The target was a bacterial DUF7660 domain-containing protein: MGDRLFEVLEAVQDEASFVGFAELLAADRRSADSLAITLDGFQGEWANQSIADFLEAASAWATSSSFGELPGPKPSNPWQAFALFLWAGRIYE

The starting antibody Fv, numbered sequentially along each chain, was: VH: QVQLVQSGAEVKKPGASVKVSCKAFGYDINIGYMHWVRQAPGQGLEWVGWIKPRKGETNYAQKFQGRVTMTRDTSISTAYMELSRLRSDDTAVYYCARTRASVTGLDIWGQGTMVTVSS VL: DIQMTQSPSSVSASVGDRVTIACRASESVEIYVNWYQQRPGKAPQLLIYAASNLHSGVPSRFSGSGSGTDFTLTINSLQPEDFATYYCQQLLKAPATFGGGTKLEIK

Structure prediction before any mutation:
């Protein structure tokens, strides 16, 4: 599921495709709700479970990666950059 | 390239302690968890515990509680496992291995450290 | 502790054969089963994570399936390099128990 979701992220170019990605990410989050949290604190492929942890992780990723320049390239499209920020909330530890 | 490199083989007497190191290359050791797994000669894999290097939290299998201590020095990207009051049945190869959220399995393993406990 | 019962304990097969290895958990582990390959004298390597996801770089002849308590690793066209021991592992609850292993011998 994550690979397909990332492919959709890579295709984000405008408001409509960004909202489409956000809806798929929300559905992916809901699917994870049916799973237990592992001994490593993961739930499915989600590293972050609370809204606070999600936002903190996205912010930490943005700071530590210079908003995706490392390893780069940083998206020139602001909608795709926004999608990457949300993605970081899912996977960044 | 991501890899975990462990300290060399050790020979110990019963009652001694051993400290195995595991140095991370190519990734930030503060991300994810470092697990320790052992394998006695000719036997299967046995989970010893984990450390979360960023916070220093640990989780040990009950079998090793009181004899194992896992630590890290994030400034040199290194995790450690110390096992005390060694007995002959602690003879095994000790592996470090990491997990991360996007891969919920032990995706990178160290080469293993043989610890031999003999009288 | 969650017991992981792996079968068979050993199997002999020919190049090109399909091999299936089973793993049963003593209680539900949902999807949280990993499969590892260990060649003689080497560290284990991850093949499959979360029951069915193929780890990067692993040949597509390997596949995993199952959820809850019953899990399967399948090798669809056995190659000479597949001579190894295979382990399942649950990662839901501490201790993160492994199955007893399946030794695959190529004839």
């Amino acid at each position: 599921m994550g690979d397909r979701l990332f492919e959709v992220l890579e295709a984000v170019q405008d408001e409509a495709s960004f909202v489409g990605f956000a809806e798929l990410l929300a559905a992916d989050r809901r699917s994870a709700d049916s799973l237990a949290i592992t001994l490593d604190g993961f739930q499915g492929e989600w590293a972050n479970q609370s809204i606070a942890d999600f936002l903190e992780a996205a912010s930490a990723w943005a700071t530590s990666s210079s908003f995706g320049e490392l390893p780069g390239p940083k998206p020139s499209n602001p909608w795709q950059a926004f999608a990457l920020f949300l993605w970081a909330g899912r996977i960044y530890e | 390239q991501v890899q975990l490199v462990q300290s060399g083989a050790e020979v110990k007497k019963p009652g001694a302690s051993v400290k195995v190191s595991c140095k991370a290359f190519g990734y930030d050791i503060n991300i994810g968890y470092m697990h320790w797994v052992r394998q006695a000669p000719g036997q299967g894999l046995e989970w010893v515990g984990w450390i979360k290097p960023r916070k220093g939290e640990t989780n040990y299998a009950q079998k090793f509680q009181g004899r194992v201590t896992m630590t890290r020095d994030t400034s040199i990207s290194t995790a450690y496992m110390e096992l005390s009051r060694l007995r002959s049945d602690d003879t095994a190869v000790y592996y470090c291995a990491r997990t991360r959220a996007s891969v919920t399995g032990l995706d990178i393993w160290g080469q293993g450290t043989m610890v031999t406990v003999s009288s | 502790d969650i017991q992981m019962t792996q079968s068979p304990s050993s199997v002999s097969a020919s190049v090109g054969d399909r091999v299936t290895i089973a793993c049963r958990a003593s209680e539900s582990v949902e999807i949280y089963v990993n499969w590892y390959q260990q060649r003689p004298g080497k560290a284990p390597q991850l093949l499959i994570y979360a029951a069915s996801n193929l780890h990067s770089g692993v040949p597509s002849r390997f596949s995993g399936s199952g959820s809850g308590t019953d899990f399967t690793l399948t090798i669809n066209s056995l190659q000479p390099e597949d001579f190894a021991t295979y382990y399942c592992q649950q990662l839901l609850k501490a201790p993160a128990t492994f199955g007893g292993g399946t030794k695959l011998e190529i004839k």

All structures and outcomes here were computed predictions, and none was confirmed by experiment.

## Variant 1: heavy-chain G32R

Heavy-chain G32, in CDR-H1, hydrogen-bonded through its backbone to target E93. With G32R, the antibody was predicted to bind worse, so the starting design remained the running best. The variant could not be placed reliably on the target, leaving no contacts to explain the loss.

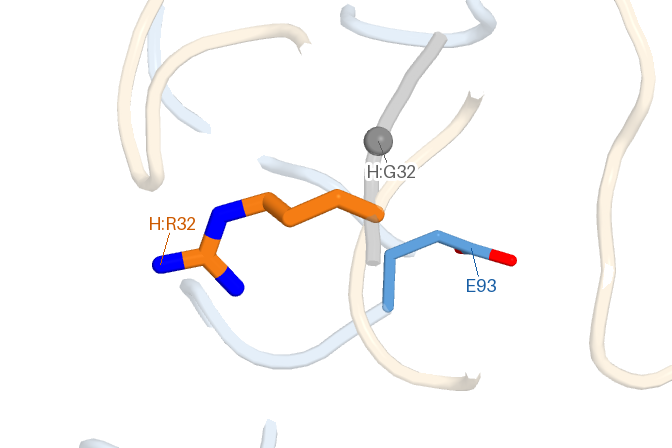
Heavy-chain G32R beside target E93, with the old side chain in gray, the new one in orange and target residues in blue. Here and below, any dashes link polar atoms that lie close in one sampled model; the text counts only contacts that most of the models share.

## Variant 2: light-chain L91Y

Light-chain L91, in CDR-L3, only grazed target T38, L39 and D40. The L91Y variant was predicted to bind better and became the running best.

The tyrosine lay against target T38 and L39 and formed a backbone-to-backbone hydrogen bond with L39. Its broad ring probably covered this stretch more fully than leucine could. Elsewhere, heavy-chain R54 and A101 gained contact with target A60 and E45, respectively, while hydrogen bonds from heavy-chain T99 to target D40 and from light-chain E30 to target A36 disappeared.

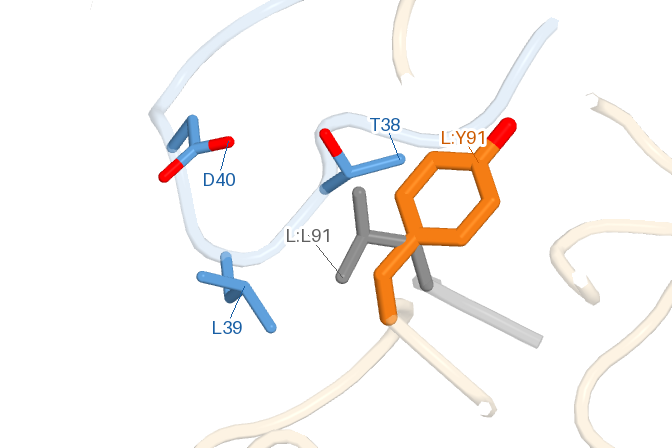
Light-chain L91Y with target T38, L39 and D40.

## Variant 3: heavy-chain A101P

In CDR-H3, heavy-chain A101 rested against target F42, E45 and A47. The A101P variant was predicted to bind worse than the running best and was dropped.

Proline kept target F42 and E45 but traded A47 for I91. Heavy-chain H35 lost its hydrogen bond to target D40, and light-chain Y91 gained contact with D40 while giving up its T38 packing and L39 backbone bond. The rigid ring may have shifted how the antibody sat.

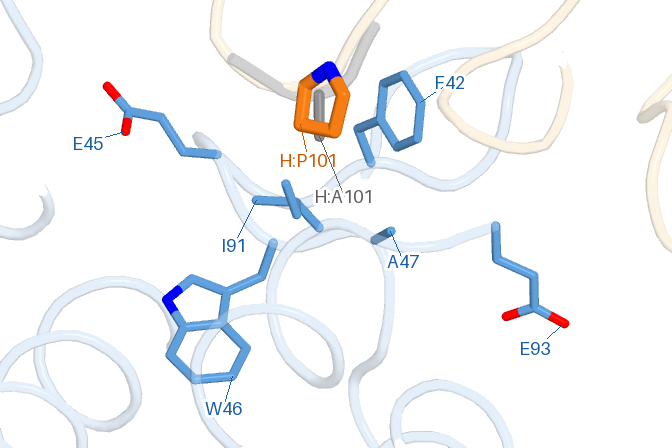
Heavy-chain A101P among target F42, E45, A47 and I91.

## Variant 4: heavy-chain A101G

A101G removed the heavy-chain methyl group that lay by target F42, E45 and A47. This variant was predicted to bind worse, and alanine stayed. No dependable model of the complex emerged, so lost packing and a floppier loop were only possible explanations.

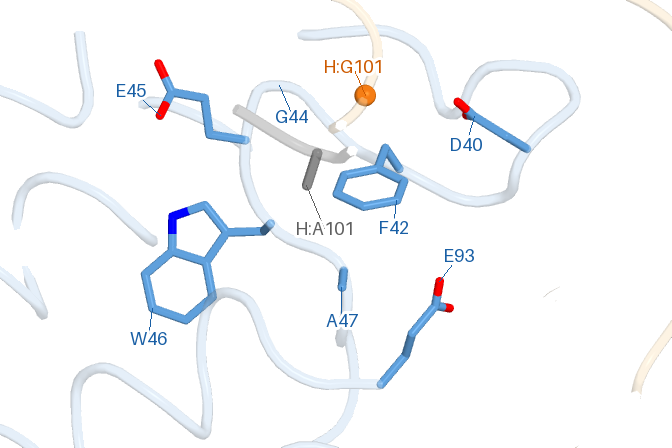
Heavy-chain A101G near target F42, G44, E45 and A47.

## Variant 5: heavy-chain A101W

A101W put the largest side chain where heavy-chain alanine had met target F42, E45 and A47. The result was predicted to bind far worse and was discarded. Its placement was uncertain, but an indole ring plausibly needed more room than the site offered.

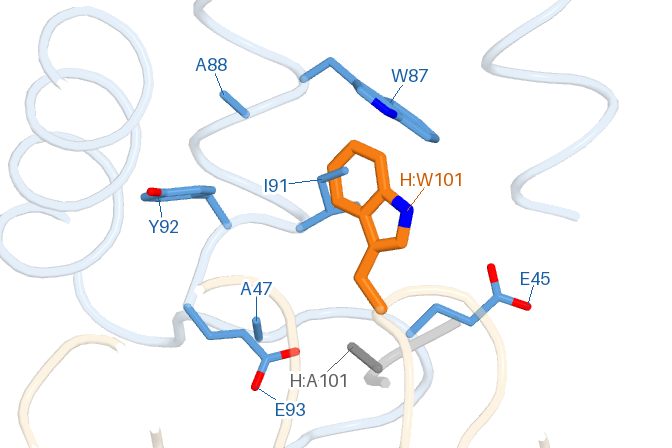
Heavy-chain A101W laid onto the earlier design's pose, with target E45, A47, W87 and I91.

## Variant 6: heavy-chain K52A

Heavy-chain K52, in CDR-H2, leaned on target E93 and hydrogen-bonded to its backbone. Trimmed by K52A, the antibody was predicted to bind worse, so lysine was retained. There was no reliable structure to inspect, though alanine's lack of reach and of a side-chain donor could account for the loss.

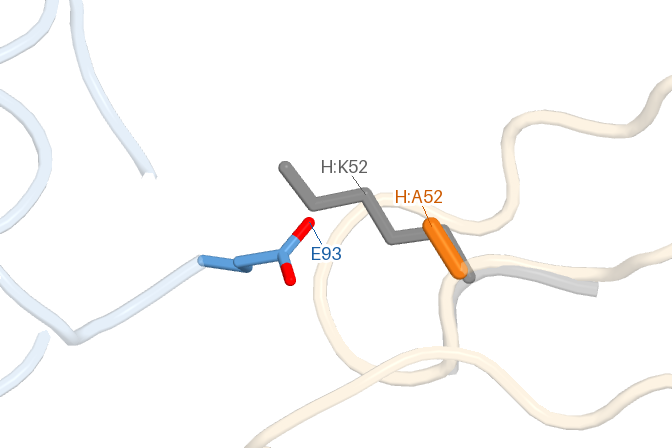
Heavy-chain K52A beside target E93.

## Variant 7: heavy-chain I31Y

Heavy-chain I31, in CDR-H1, contacted target Y92. The replacement I31Y gave a variant that was predicted to bind better, and it was carried forward with light-chain L91Y.

Tyrosine kept the contact with target Y92, extended to I91 and W61, and hydrogen-bonded to W61. A ring with a polar tip seemed well suited to this largely aromatic patch. Neighbouring heavy-chain N30 gained hydrogen bonds to target Y92 and E93, although heavy-chain R54 lost its salt bridge to target E56.

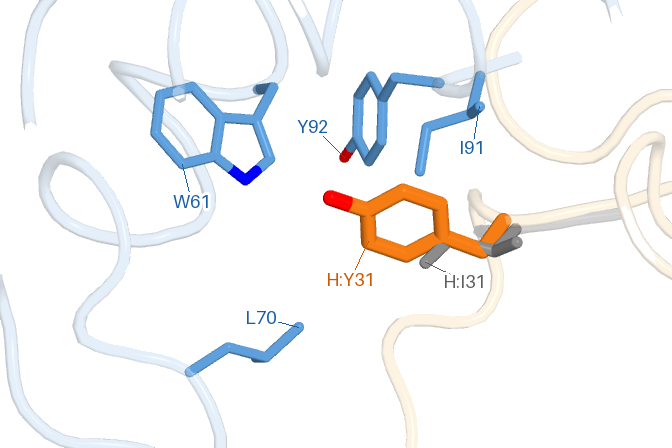
Heavy-chain I31Y with target W61, L70, I91 and Y92.

## Variant 8: heavy-chain Y33K

Heavy-chain Y33, also in CDR-H1, lay against target D40, F42 and E93. It hydrogen-bonded to the D40 backbone and, through its own backbone, to E93. With Y33K, the antibody was predicted to bind far better, making this the running best.

Lysine preserved the packing and hydrogen bond at target D40 and added a salt bridge to E93. The bridge between heavy-chain R54 and target E56 also returned. A flexible, positive side chain probably matched these acidic surroundings better than a neutral ring.

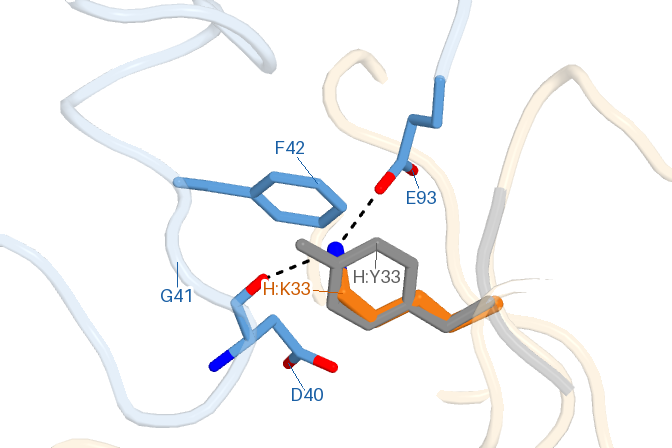
Heavy-chain Y33K with target D40, G41, F42 and E93.

## Variant 9: heavy-chain A101P

A101P was tried again, now alongside heavy-chain Y31 and K33, with the alanine still touching target F42, E45 and A47. The variant was predicted to bind about as well as the running best and was not adopted.

This time proline reached target I91 without giving up A47. The contrast with variant 3 suggested that its cost depended on the surrounding interface.

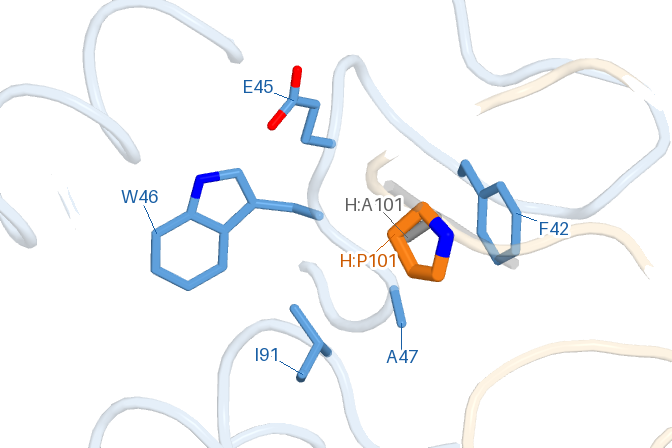
Heavy-chain A101P with target F42, E45, W46, A47 and I91.

## Variant 10: heavy-chain A101G

On the same running best, A101G again removed the heavy-chain side chain facing target F42, E45 and A47. The variant was predicted to bind far worse and was set aside.

Glycine merely brushed target F42, G44 and E45. Heavy-chain T99 also lost contact with target F42, and heavy-chain D28 and N30 lost their hydrogen bonds to target Y92. The methyl group likely both filled space and steadied the loop.

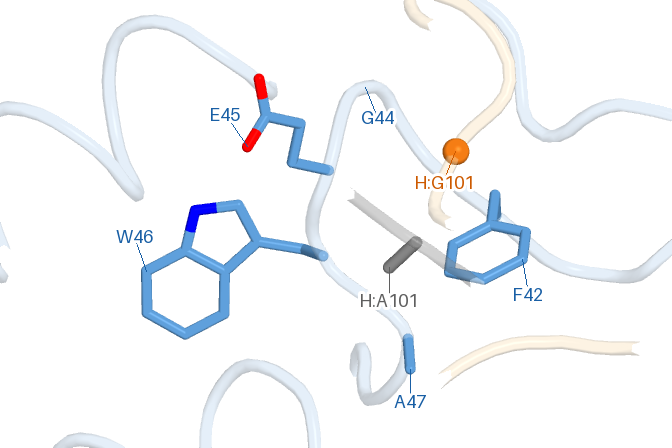
Heavy-chain A101G with target F42, G44, E45, W46 and A47.

## Variant 11: light-chain Y91L

Light-chain Y91 covered target T38 and L39 and bonded to the L39 backbone. Reverted by Y91L, the antibody was predicted to bind worse, so tyrosine stayed.

Leucine retained both the packing and the backbone bond at target L39, but not the packing against T38. That pointed to the ring's wider coverage as the likely advantage of tyrosine.

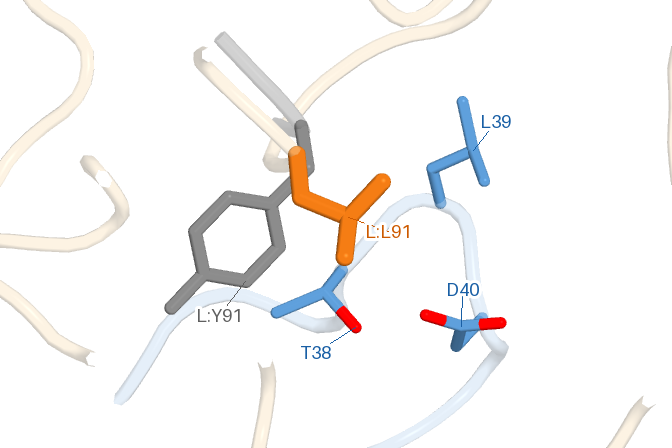
Light-chain Y91L beside target T38, L39 and D40.

## Variant 12: heavy-chain A101W

A101W once more replaced the heavy-chain alanine next to target F42, E45 and A47. Here too the variant was predicted to bind far worse, and it was rejected.

Tryptophan touched target F42, W87 and I91 but left E45 and A47, while heavy-chain D28 and N30 lost their hydrogen bonds to the target. Its bulk may have pushed the antibody out of its earlier seating.

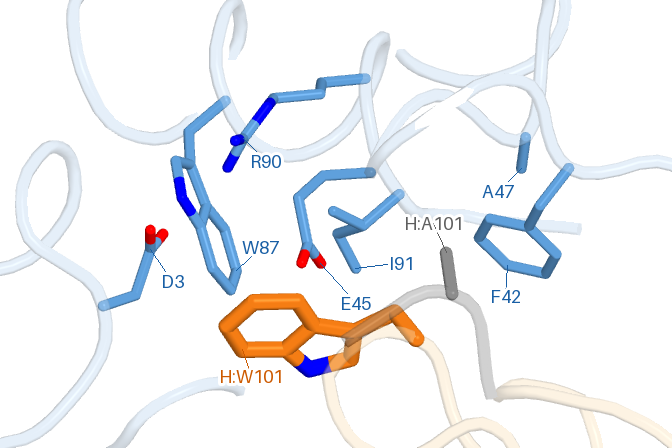
Heavy-chain A101W among target F42, E45, A47, W87 and I91.

## Variant 13: heavy-chain A101H

A101H brought a smaller, more polar ring than tryptophan's to the heavy-chain site touching target F42, E45 and A47. This variant was predicted to bind far worse than the running best, which stood.

Histidine met target F42 and I91 but, like tryptophan, lost E45 and A47. Even a modest aromatic ring appeared too large here.

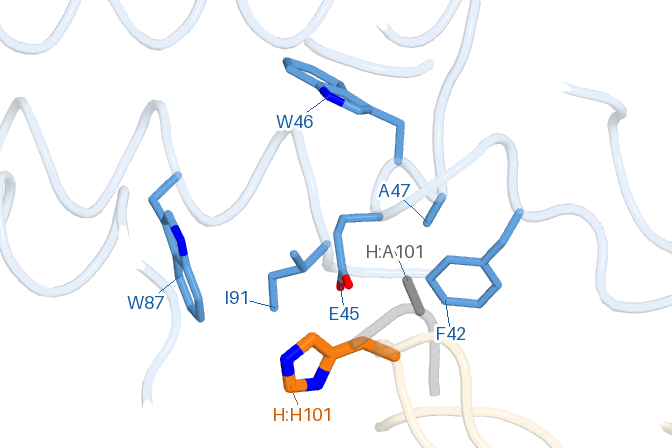
Heavy-chain A101H near target F42, E45, A47 and I91.

## Variant 14: light-chain L92D

Light-chain L92, in CDR-L3, shared a backbone hydrogen bond with target L39. The L92D variant was predicted to bind worse and was not kept.

The bond survived, so the contacts did not explain the result. One possibility was that added negative charge was unfavorable near an acidic target surface.

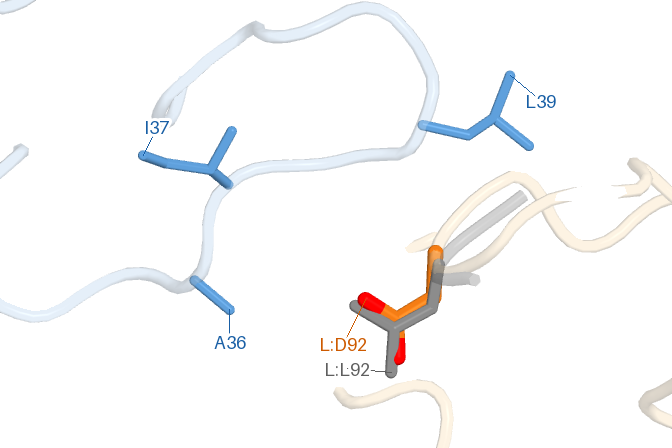
Light-chain L92D with target A36, I37 and L39.

## Variant 15: heavy-chain S102R

Heavy-chain S102, in CDR-H3, made only glancing contact with target E45. After S102R, the antibody was predicted to bind worse, and serine remained.

Arginine reached target D3, W87 and I91 and formed a salt bridge with D3. These gains did not account for the outcome; the cost of immobilizing and partly burying a long, charged side chain may have outweighed them.

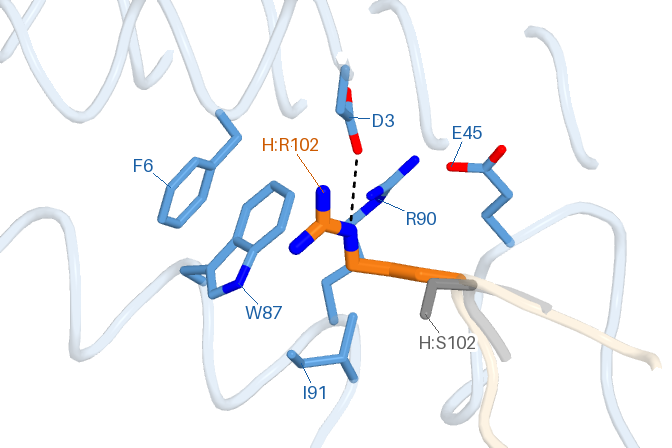
Heavy-chain S102R with target D3, E45, W87 and I91.

## Variant 16: heavy-chain G32H

In the running best, heavy-chain G32 scarcely reached target E93. The G32H variant was predicted to bind about equally well, and glycine was kept.

Histidine likewise made little contact with target E93. Heavy-chain D28 and N30 lost hydrogen bonds while heavy-chain Y31 and K33 gained contacts, changes that may have cancelled out. Glycine therefore did not seem essential in this setting.

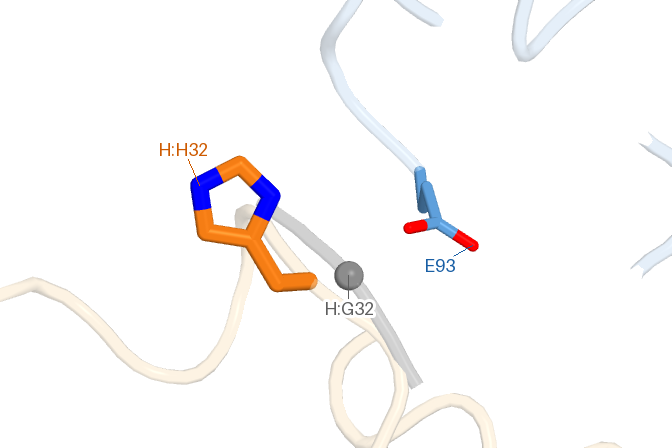
Heavy-chain G32H beside target E93.

## Variant 17: heavy-chain T99Y

Heavy-chain T99, in CDR-H3, sat against target F42. With T99Y, the design was predicted to bind worse, leaving the running best unchanged.

Tyrosine contacted target D40 as well as F42, and heavy-chain K33 gained a salt bridge to D40. However, heavy-chain D28 and N30 lost their hydrogen bonds to the target's Y92–E93 end, suggesting that the ring was accommodated at the expense of that part of CDR-H1.

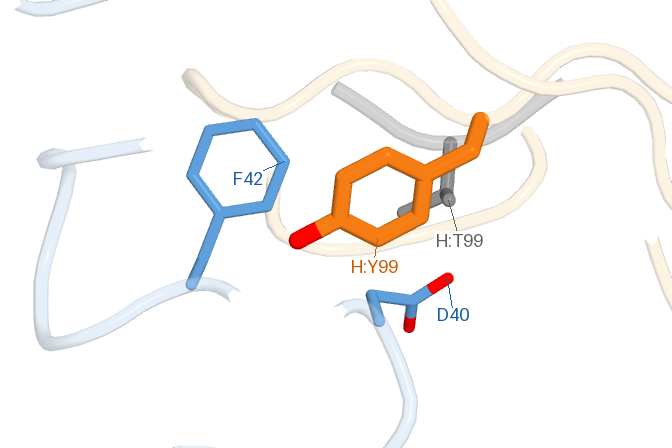
Heavy-chain T99Y with target D40 and F42.

## What the predictions favored

The overall best design combined light-chain L91Y + heavy-chain I31Y + heavy-chain Y33K. It was predicted to bind far better than the start, with moderate confidence in the modelled interface.

Its sequence was: VH: QVQLVQSGAEVKKPGASVKVSCKAFGYDINYGKMHWVRQAPGQGLEWVGWIKPRKGETNYAQKFQGRVTMTRDTSISTAYMELSRLRSDDTAVYYCARTRASVTGLDIWGQGTMVTVSS VL: DIQMTQSPSSVSASVGDRVTIACRASESVEIYVNWYQQRPGKAPQLLIYAASNLHSGVPSRFSGSGSGTDFTLTINSLQPEDFATYYCQQYLKAPATFGGGTKLEIK

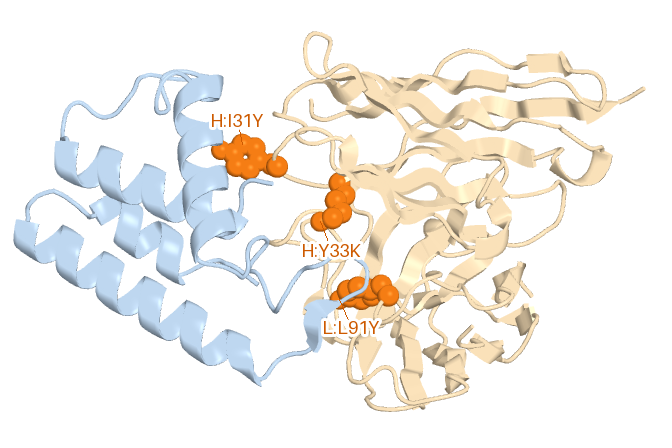
The whole final complex, with the target in pale blue, the binder in pale orange and side chains that differ from the start as orange spheres.

The predictions favored positive charge placed close to the target's D40, E93 and E56. Lysine at heavy-chain 33 gave the largest predicted gain, and heavy-chain R54 and K55 formed salt bridges with target E56. Lysine also outperformed alanine at heavy-chain 52.

Tyrosine was preferred at heavy-chain 31, facing target W61, I91 and Y92, and at light-chain 91, over target T38 and L39. Hydrogen bonds supported these sites: heavy-chain D28 and N30 held target Y92, heavy-chain H35 held target D40, and heavy-chain W50 and the backbones of light-chain 91 and 92 held target L39.

Near target F42, compact side chains fared best, with threonine at heavy-chain 99 and alanine at heavy-chain 101, where proline was tolerated only in the later setting. The predictions argued against glycine or aromatic rings at heavy-chain 101, tyrosine at heavy-chain 99, aspartate at light-chain 92, and arginine at heavy-chain 32 or 102. Extra charge or bulk improved predicted binding only at particular sites, and new contacts alone were a poor guide to which ones.